# Fitting a minibinder to steroid Delta-isomerase

The starting design is a helical minibinder of 73 residues that rests its first and third helices, along with the loop after helix 1, against a bacterial steroid Delta-isomerase.

Starting design: SERLQKDKNDVFEVRFTLEMYKSSFKDDKDIQELQDEIEKLVKKIEKGGFNKANMERLKELFEEFIKMALELQ

Target: MHAESERIVRAYFAAVNETRLDDLIALFAPEASLHFPMSDPIVGREAIGQFYANVLQFYPERFDDVRRLFFSREGDVAAEIHFEGTTRTGRRVVFDAVDLFTIRDGQIQKLQIFYDSARVLEMIGTLPKG

The predicted pose of the binder on its target:
Amino acid sequence: MHAESERIVRAYFAAVNETRLDDLIALFAPEASLHFPMSDPIVGREAIGQFYANVLQFYPERFDDVRRLFFSREGDVAAEIHFEGTTRTGRRVVFDAVDLFTIRDGQIQKLQIFYDSARVLEMIGTLPKG
Amino acid sequence: SERLQKDKNDVFEVRFTLEMYKSSFKDDKDIQELQDEIEKLVKKIEKGGFNKANMERLKELFEEFIKMALELQ
Repeated sequence: MHAESERIVRAYFAAVNETRLDDLIALFAPEASLHFPMSDPIVGREAIGQFYANVLQFYPERFDDVRRLFFSREGDVAAEIHFEGTTRTGRRVVFDAVDLFTIRDGQIQKLQIFYDSARVLEMIGTLPKG
Repeated sequence: SERLQKDKNDVFEVRFTLEMYKSSFKDDKDIQELQDEIEKLVKKIEKGGFNKANMERLKELFEEFIKMALELQ
């Protein structure tokens, strides 16, 4: 019985993949937190929205391919993701990730993203010589 | 101009890369000082300092940051 949690997670990835920032932000609770490797958590719907606005600009071409979803009995979701994207400076970035969604009352309360951040930094690389 | 837009794209990539790795190196003073220097230069550039010298310096510092960050992984 995880239909609502699955709907919310699939709406999240659809919004990211289709660059629908307002729809993406609306899925988060007002006090939600976003956690990702090697950075302090981002707290609050507005701050999360500003972060995603920058992510979408950093990767103007990107796609999160959702491979598998795993559900807890409380309705939390782990999503296995294959990401492919290209930065604004032309660098191709490809990695696998796991996104852990804590979902309560039909909203994302916490999103924790796990990936090999050192490998991603290597792919981003230095600025092109100009 | 195309040059200015390329420089703005480069500055954005530096700024957001540092933001994504903001807490990665809390235990290393040398890379923290480099991060601080880069942030100061980015602010200077964004206030109207888009010139060749500043952009070349930014590229040098960011290259050093990437090298240090990967060695610390």

Every structure and binding outcome here comes from computation, not measurement.

On binder helix 1, Phe12 and Phe16 lie against the target helix spanning Phe51 to Phe58, while Tyr21 reaches target Ser117 and Leu121. The following binder loop runs beside target Met38 to Asp40. Helix 3 covers the target from Leu121 to Leu127. Each design is made from, and compared with, the best one so far, called the baseline.

## Helix 1 and its surroundings

Problem: In your opinion, does F16L+L70P push predicted affinity up or down?

Solution: Down, by a lot. In the baseline, binder Phe16 touches target Phe51, Asn54, Val55 and Phe58, and binder Leu70 meets target Leu121 and Glu122. The mutant cannot be placed reliably. Leucine offers less surface than phenylalanine and proline tends to break helices, so either mutation could be responsible.

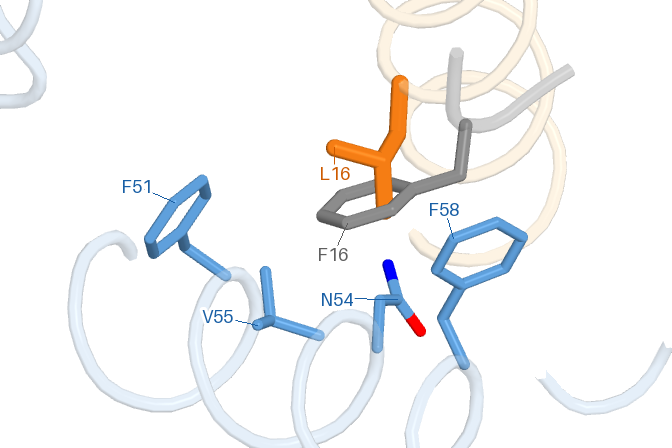
F16L beside target Phe51, Asn54, Val55 and Phe58, with the old side chain gray, the new one orange and target residues blue. Dashes in these pictures mark polar contacts in a single prediction; some don't hold up in repeat predictions, and the text doesn't count them.

Problem: Could you check whether F16H gives the target a stronger predicted partner than the baseline?

Solution: No, a weaker one is predicted. Histidine still reaches target Asn54 and Phe58 but lets go of Phe51 and Val55. Its smaller, more polar ring probably suits this hydrophobic patch less well.

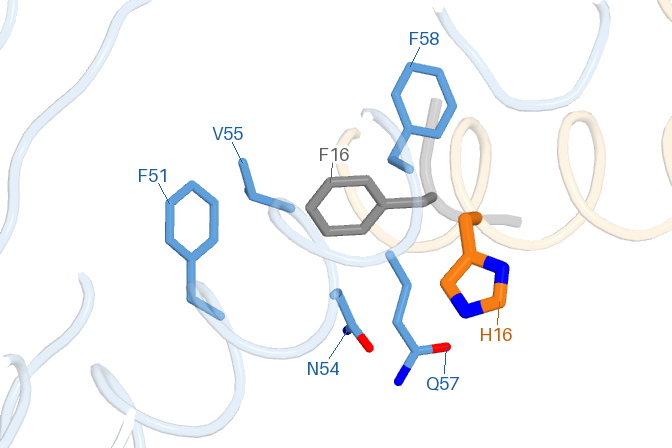
F16H with target Phe51, Asn54, Val55, Gln57 and Phe58.

Problem: How would you rate F16A+M20F+L70F against the baseline?

Solution: It probably falls far short. Binder Ala16 retains only target Phe58. Binder Phe20 reaches target Phe36 and Phe51 where methionine touched Phe58, and binder Phe70 trades target Leu121 for Ala118. The added rings do not appear to replace the missing one, though they may carry costs of their own.

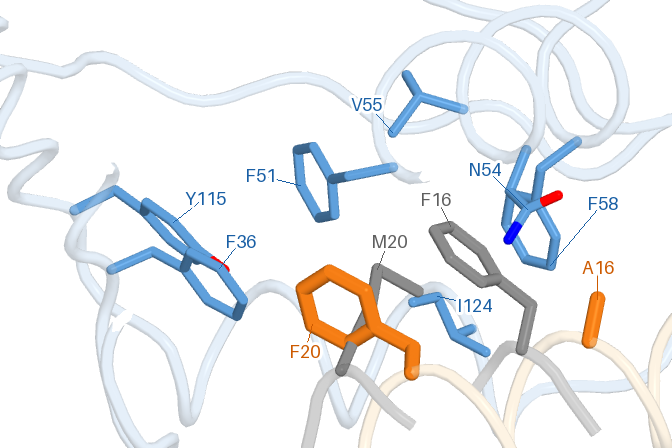
F16A+M20F among target Phe36, Phe51, Val55, Phe58 and Tyr115.

Problem: If we swap in K22F+S24W, is the binder expected to hold the target any differently?

Solution: Yes, it loses much of its predicted hold. In the binder loop, Lys22 only grazes target Met38 and Ser39, and its replacement finds no lasting partner. Binder Trp24 keeps the main-chain hydrogen bond to Met38 but lacks serine's additional bond to that backbone. The loop may accommodate bulky rings poorly.

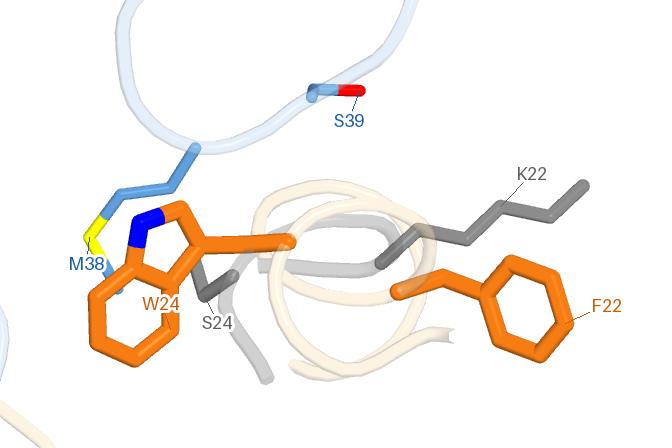
K22F+S24W next to target Met38 and Ser39.

Problem: Any predicted binding penalty from F16S+M20Y?

Solution: Yes, a penalty is predicted. Binder Ser16 touches only target Phe58. Binder Tyr20 lies against target Phe36 and Phe51 and hydrogen-bonds to Ser39 and Tyr115. These new interactions apparently cannot offset the packing lost at position 16.

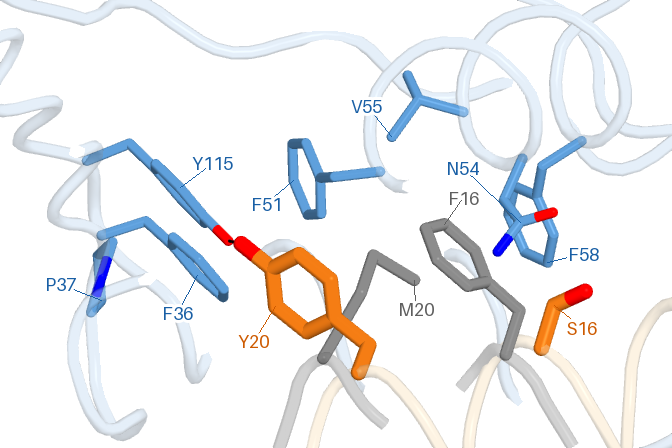
F16S+M20Y with target Phe36, Phe51, Phe58 and Tyr115.

Problem: Which way do you think F12D+Y21L moves predicted affinity?

Solution: Sharply down. Baseline Phe12 leans on target Asn54, Gln57, Phe58 and Arg88, while binder Tyr21 hydrogen-bonds to the backbone of target Ser117 and Leu121. No dependable arrangement emerges for the mutant. Aspartate lacks the broad nonpolar face and leucine lacks the hydroxyl, so both may contribute.

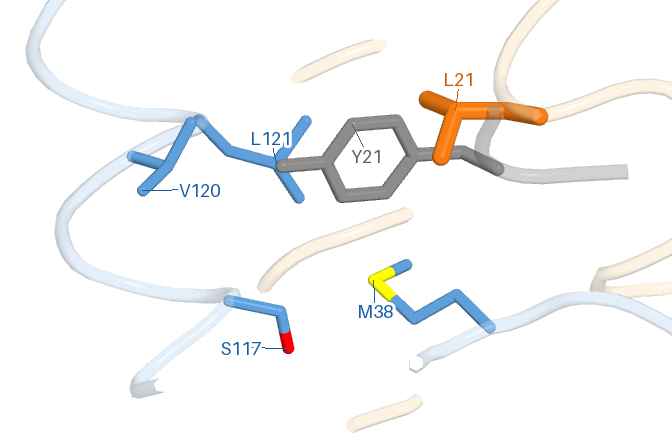
Y21L near target Met38, Ser117, Val120 and Leu121.

Problem: Can you work out whether F16R+Y21N+E63D makes a stronger predicted partner?

Solution: No, it is modelled as weaker. The binder also sits differently. Its Arg16 leaves the aromatic patch for a salt bridge with target Asp116, and its Asn21 bonds to the backbone of target Ala118 and Glu122. Binder position 63 leaves target Thr126 and merely brushes Met38. With the whole binder displaced, no single mutation can be blamed.

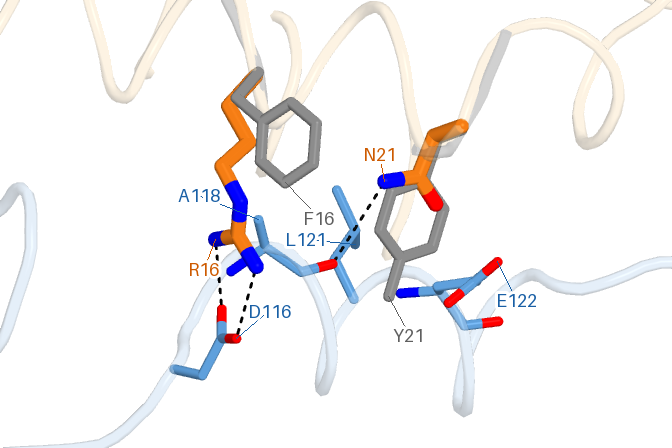
F16R+Y21N with target Asp116, Ala118, Leu121 and Glu122, the old binder overlaid on the new pose.

Problem: How does F16M compare with the baseline?

Solution: It probably performs far worse. Like histidine, methionine keeps target Asn54 and Phe58 but misses Phe51 and Val55. Hydrophobicity alone seems insufficient without phenylalanine's shape. The contacts do not clearly explain why methionine fares worse than histidine.

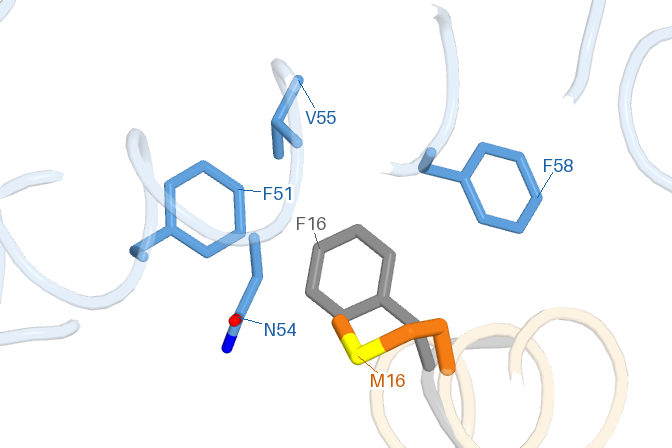
F16M against target Phe51, Asn54, Val55 and Phe58.

Problem: With F16M+M20V+E63Q swapped in, does the predicted grip change?

Solution: Yes, it loosens greatly. The baseline residues touch the target's Phe51 to Phe58 helix and Thr126, but the mutant's placement is too uncertain to compare contacts. F16M is very costly alone and may be explanation enough; the other mutations do not rescue it.

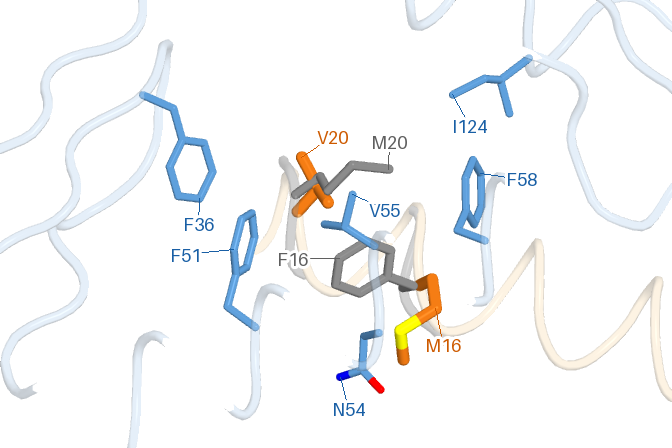
F16M+M20V with target Phe36, Phe51, Val55, Phe58 and Ile124.

## Around target Met38 and Leu121

Problem: Is any binding penalty expected from S24G?

Solution: None; it is a predicted bonus, and this design becomes the baseline. Glycine gives up serine's packing and additional hydrogen bond to target Met38 but keeps the main-chain bond. Binder Tyr21 and Phe25 now touch Met38, and binder Lys22 pairs with its backbone. Removing the side chain may let the whole loop settle more closely.

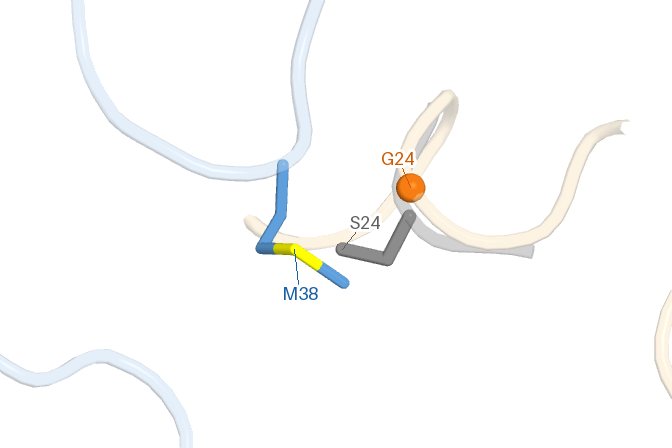
S24G beside target Met38.

Problem: Would you say Y21M raises or lowers predicted affinity?

Solution: It lowers it steeply. Methionine still meets target Met38 and Leu121, but the contact with Ser117 and the hydrogen bonds to the Ser117 and Leu121 backbone disappear. Tyrosine probably suits this site because it combines a packing surface with a polar tip.

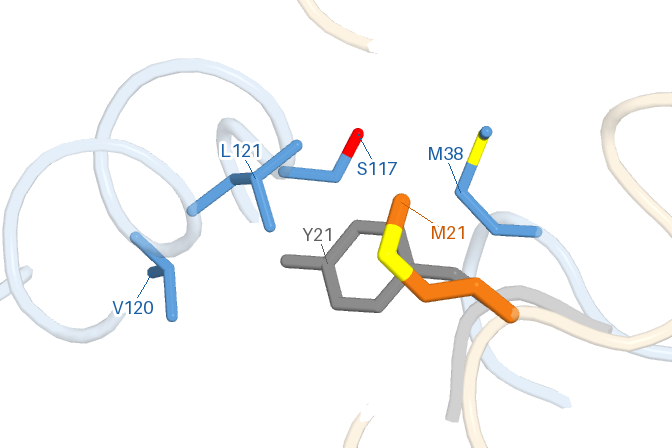
Y21M with target Met38, Ser117, Val120 and Leu121.

Problem: Could you check whether I66V+Q73M offers the target a stronger predicted partner?

Solution: Yes, a stronger one is predicted, and both mutations join S24G in the baseline. On helix 3, Val66 keeps target Leu121 and Gly125 while releasing Thr126. At the binder's end, Met73 adds target Ser117 to glutamine's contacts with Met38 and Ala118. A less polar terminus may fit better, although the two effects cannot be separated.

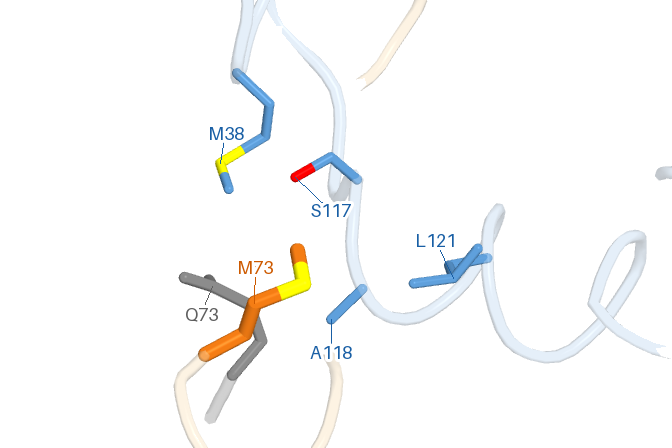
Q73M near target Met38, Ser117, Ala118 and Leu121.

Problem: How do you expect F12Y+S23L+F25V to fare against the baseline?

Solution: It probably underperforms by a wide margin. Binder Tyr12 stays on the same target helix and bonds to the Asn54 backbone. In the binder loop, Leu23 loses serine's hydrogen bond to target Asp40, Lys26 loses its salt bridge to Asp40, and Val25 falls away from target Met38. A less anchored loop is a plausible cause, though Tyr12 is not cleared.

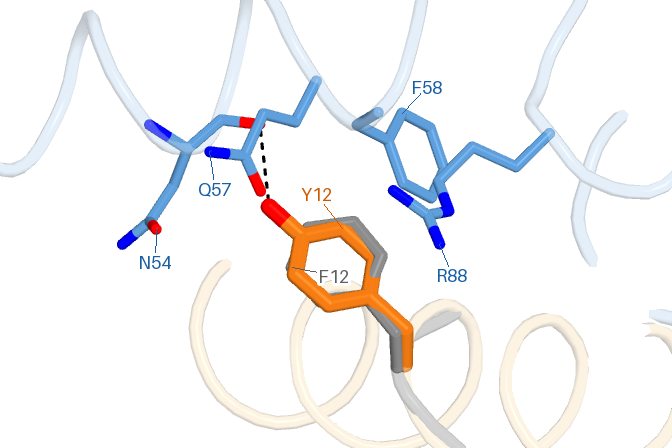
F12Y with target Asn54, Gln57, Phe58 and Arg88.

## Target Arg88 and the C-terminal stretch

Problem: If we swap in N9D+D10I+E71K, does the modelled hold differ?

Solution: Yes, it is predicted to hold on better, and all three mutations enter the baseline. Binder Asp9 adds a salt bridge to target Arg88, which neutral asparagine cannot form. Binder Ile10 replaces a charge against target Leu127 with a hydrophobic surface. Position 71 has no persistent target contact before or after. The first two are the likelier contributors, but none is tested alone.

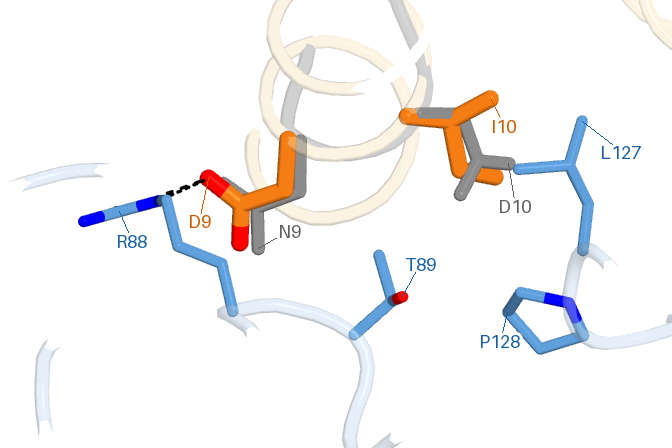
N9D+D10I beside target Arg88, Thr89, Leu127 and Pro128.

Problem: Any computed binding penalty from V66H?

Solution: None, and no bonus either, so the baseline stays. Histidine keeps target Leu121 and Gly125, reaches Thr126 and hydrogen-bonds to the Leu121 backbone. Meanwhile, binder Thr17 loses target Ile124 and binder Phe62 loses Gly125. The gains and losses may cancel.

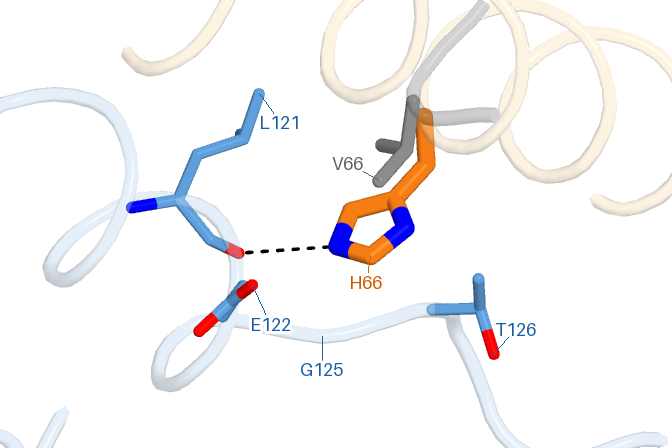
V66H with target Leu121, Glu122, Gly125 and Thr126.

Problem: In your view, does V66T+M73F send predicted affinity up or down?

Solution: Neither direction, it seems, and neither mutation is kept. Binder Thr66 exchanges packing against target Leu121 for a hydrogen bond to the Gly125 backbone. Binder Phe73 touches the same residues as methionine. Both sites look tolerant, unless opposing effects hide each other.

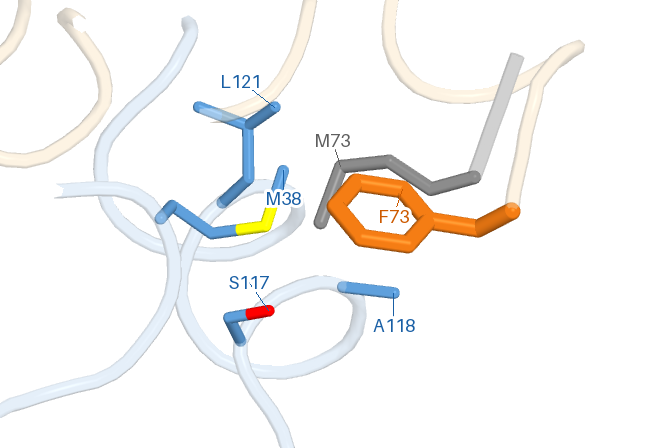
M73F near target Met38, Ser117, Ala118 and Leu121.

Problem: Can you tell whether I10K+F25L yields a stronger predicted partner?

Solution: No, a roughly equivalent one is predicted, and the baseline stands. Binder Lys10 still lies along target Leu127, presumably through its hydrocarbon stem, while reaching Thr89 and bonding to the Pro128 backbone. Binder Leu25 preserves contact with target Met38, although binder Ser23 loses backbone bonds to Met38 and Asp40. Retained packing may explain the even result.

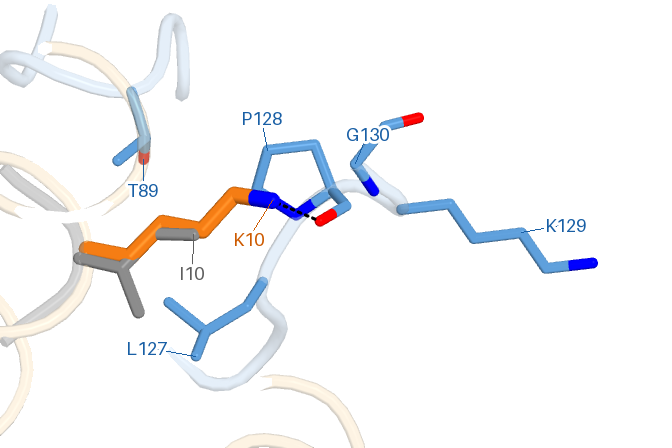
I10K with target Thr89, Leu127, Pro128, Lys129 and Gly130.

## The whole interface

The best design carries N9D+D10I+S24G+I66V+E71K+Q73M and is predicted to bind far better than the start.

Final design: SERLQKDKDIVFEVRFTLEMYKSGFKDDKDIQELQDEIEKLVKKIEKGGFNKANMERLKELFEEFVKMALKLM

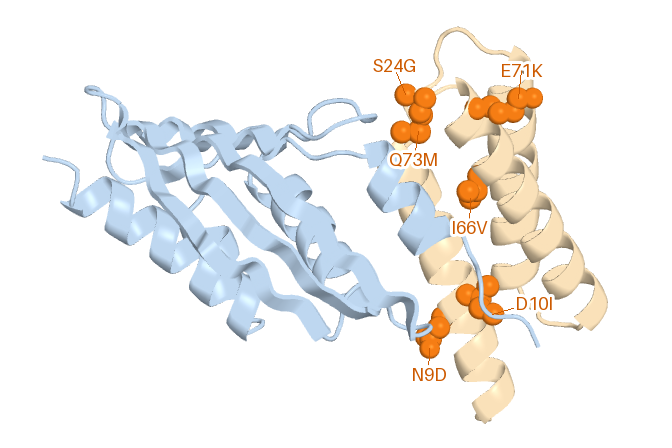
The final complex, with the target pale blue, the binder pale orange and side chains that differ from the start as orange spheres.

The predictions favor two aromatic anchors on the binder: phenylalanine at 16, spanning target Phe51, Val55 and Phe58, and tyrosine at 21, bonding to the backbone of target Ser117 and Leu121. Single mutations support both, as well as glycine at 24 beside target Met38.

With less certainty, they favor binder Phe12 against target Phe58, an acid at 9 facing target Arg88, serine at 23 for target Asp40, and phenylalanine or leucine at 25 for Met38. Binder positions 10, 66 and 73 appear to accept several side chains that maintain contact.

They argue against replacing either anchor, even when other positions gain contacts, and suggest caution with bulky residues at binder positions 22 to 24 or proline in helix 3.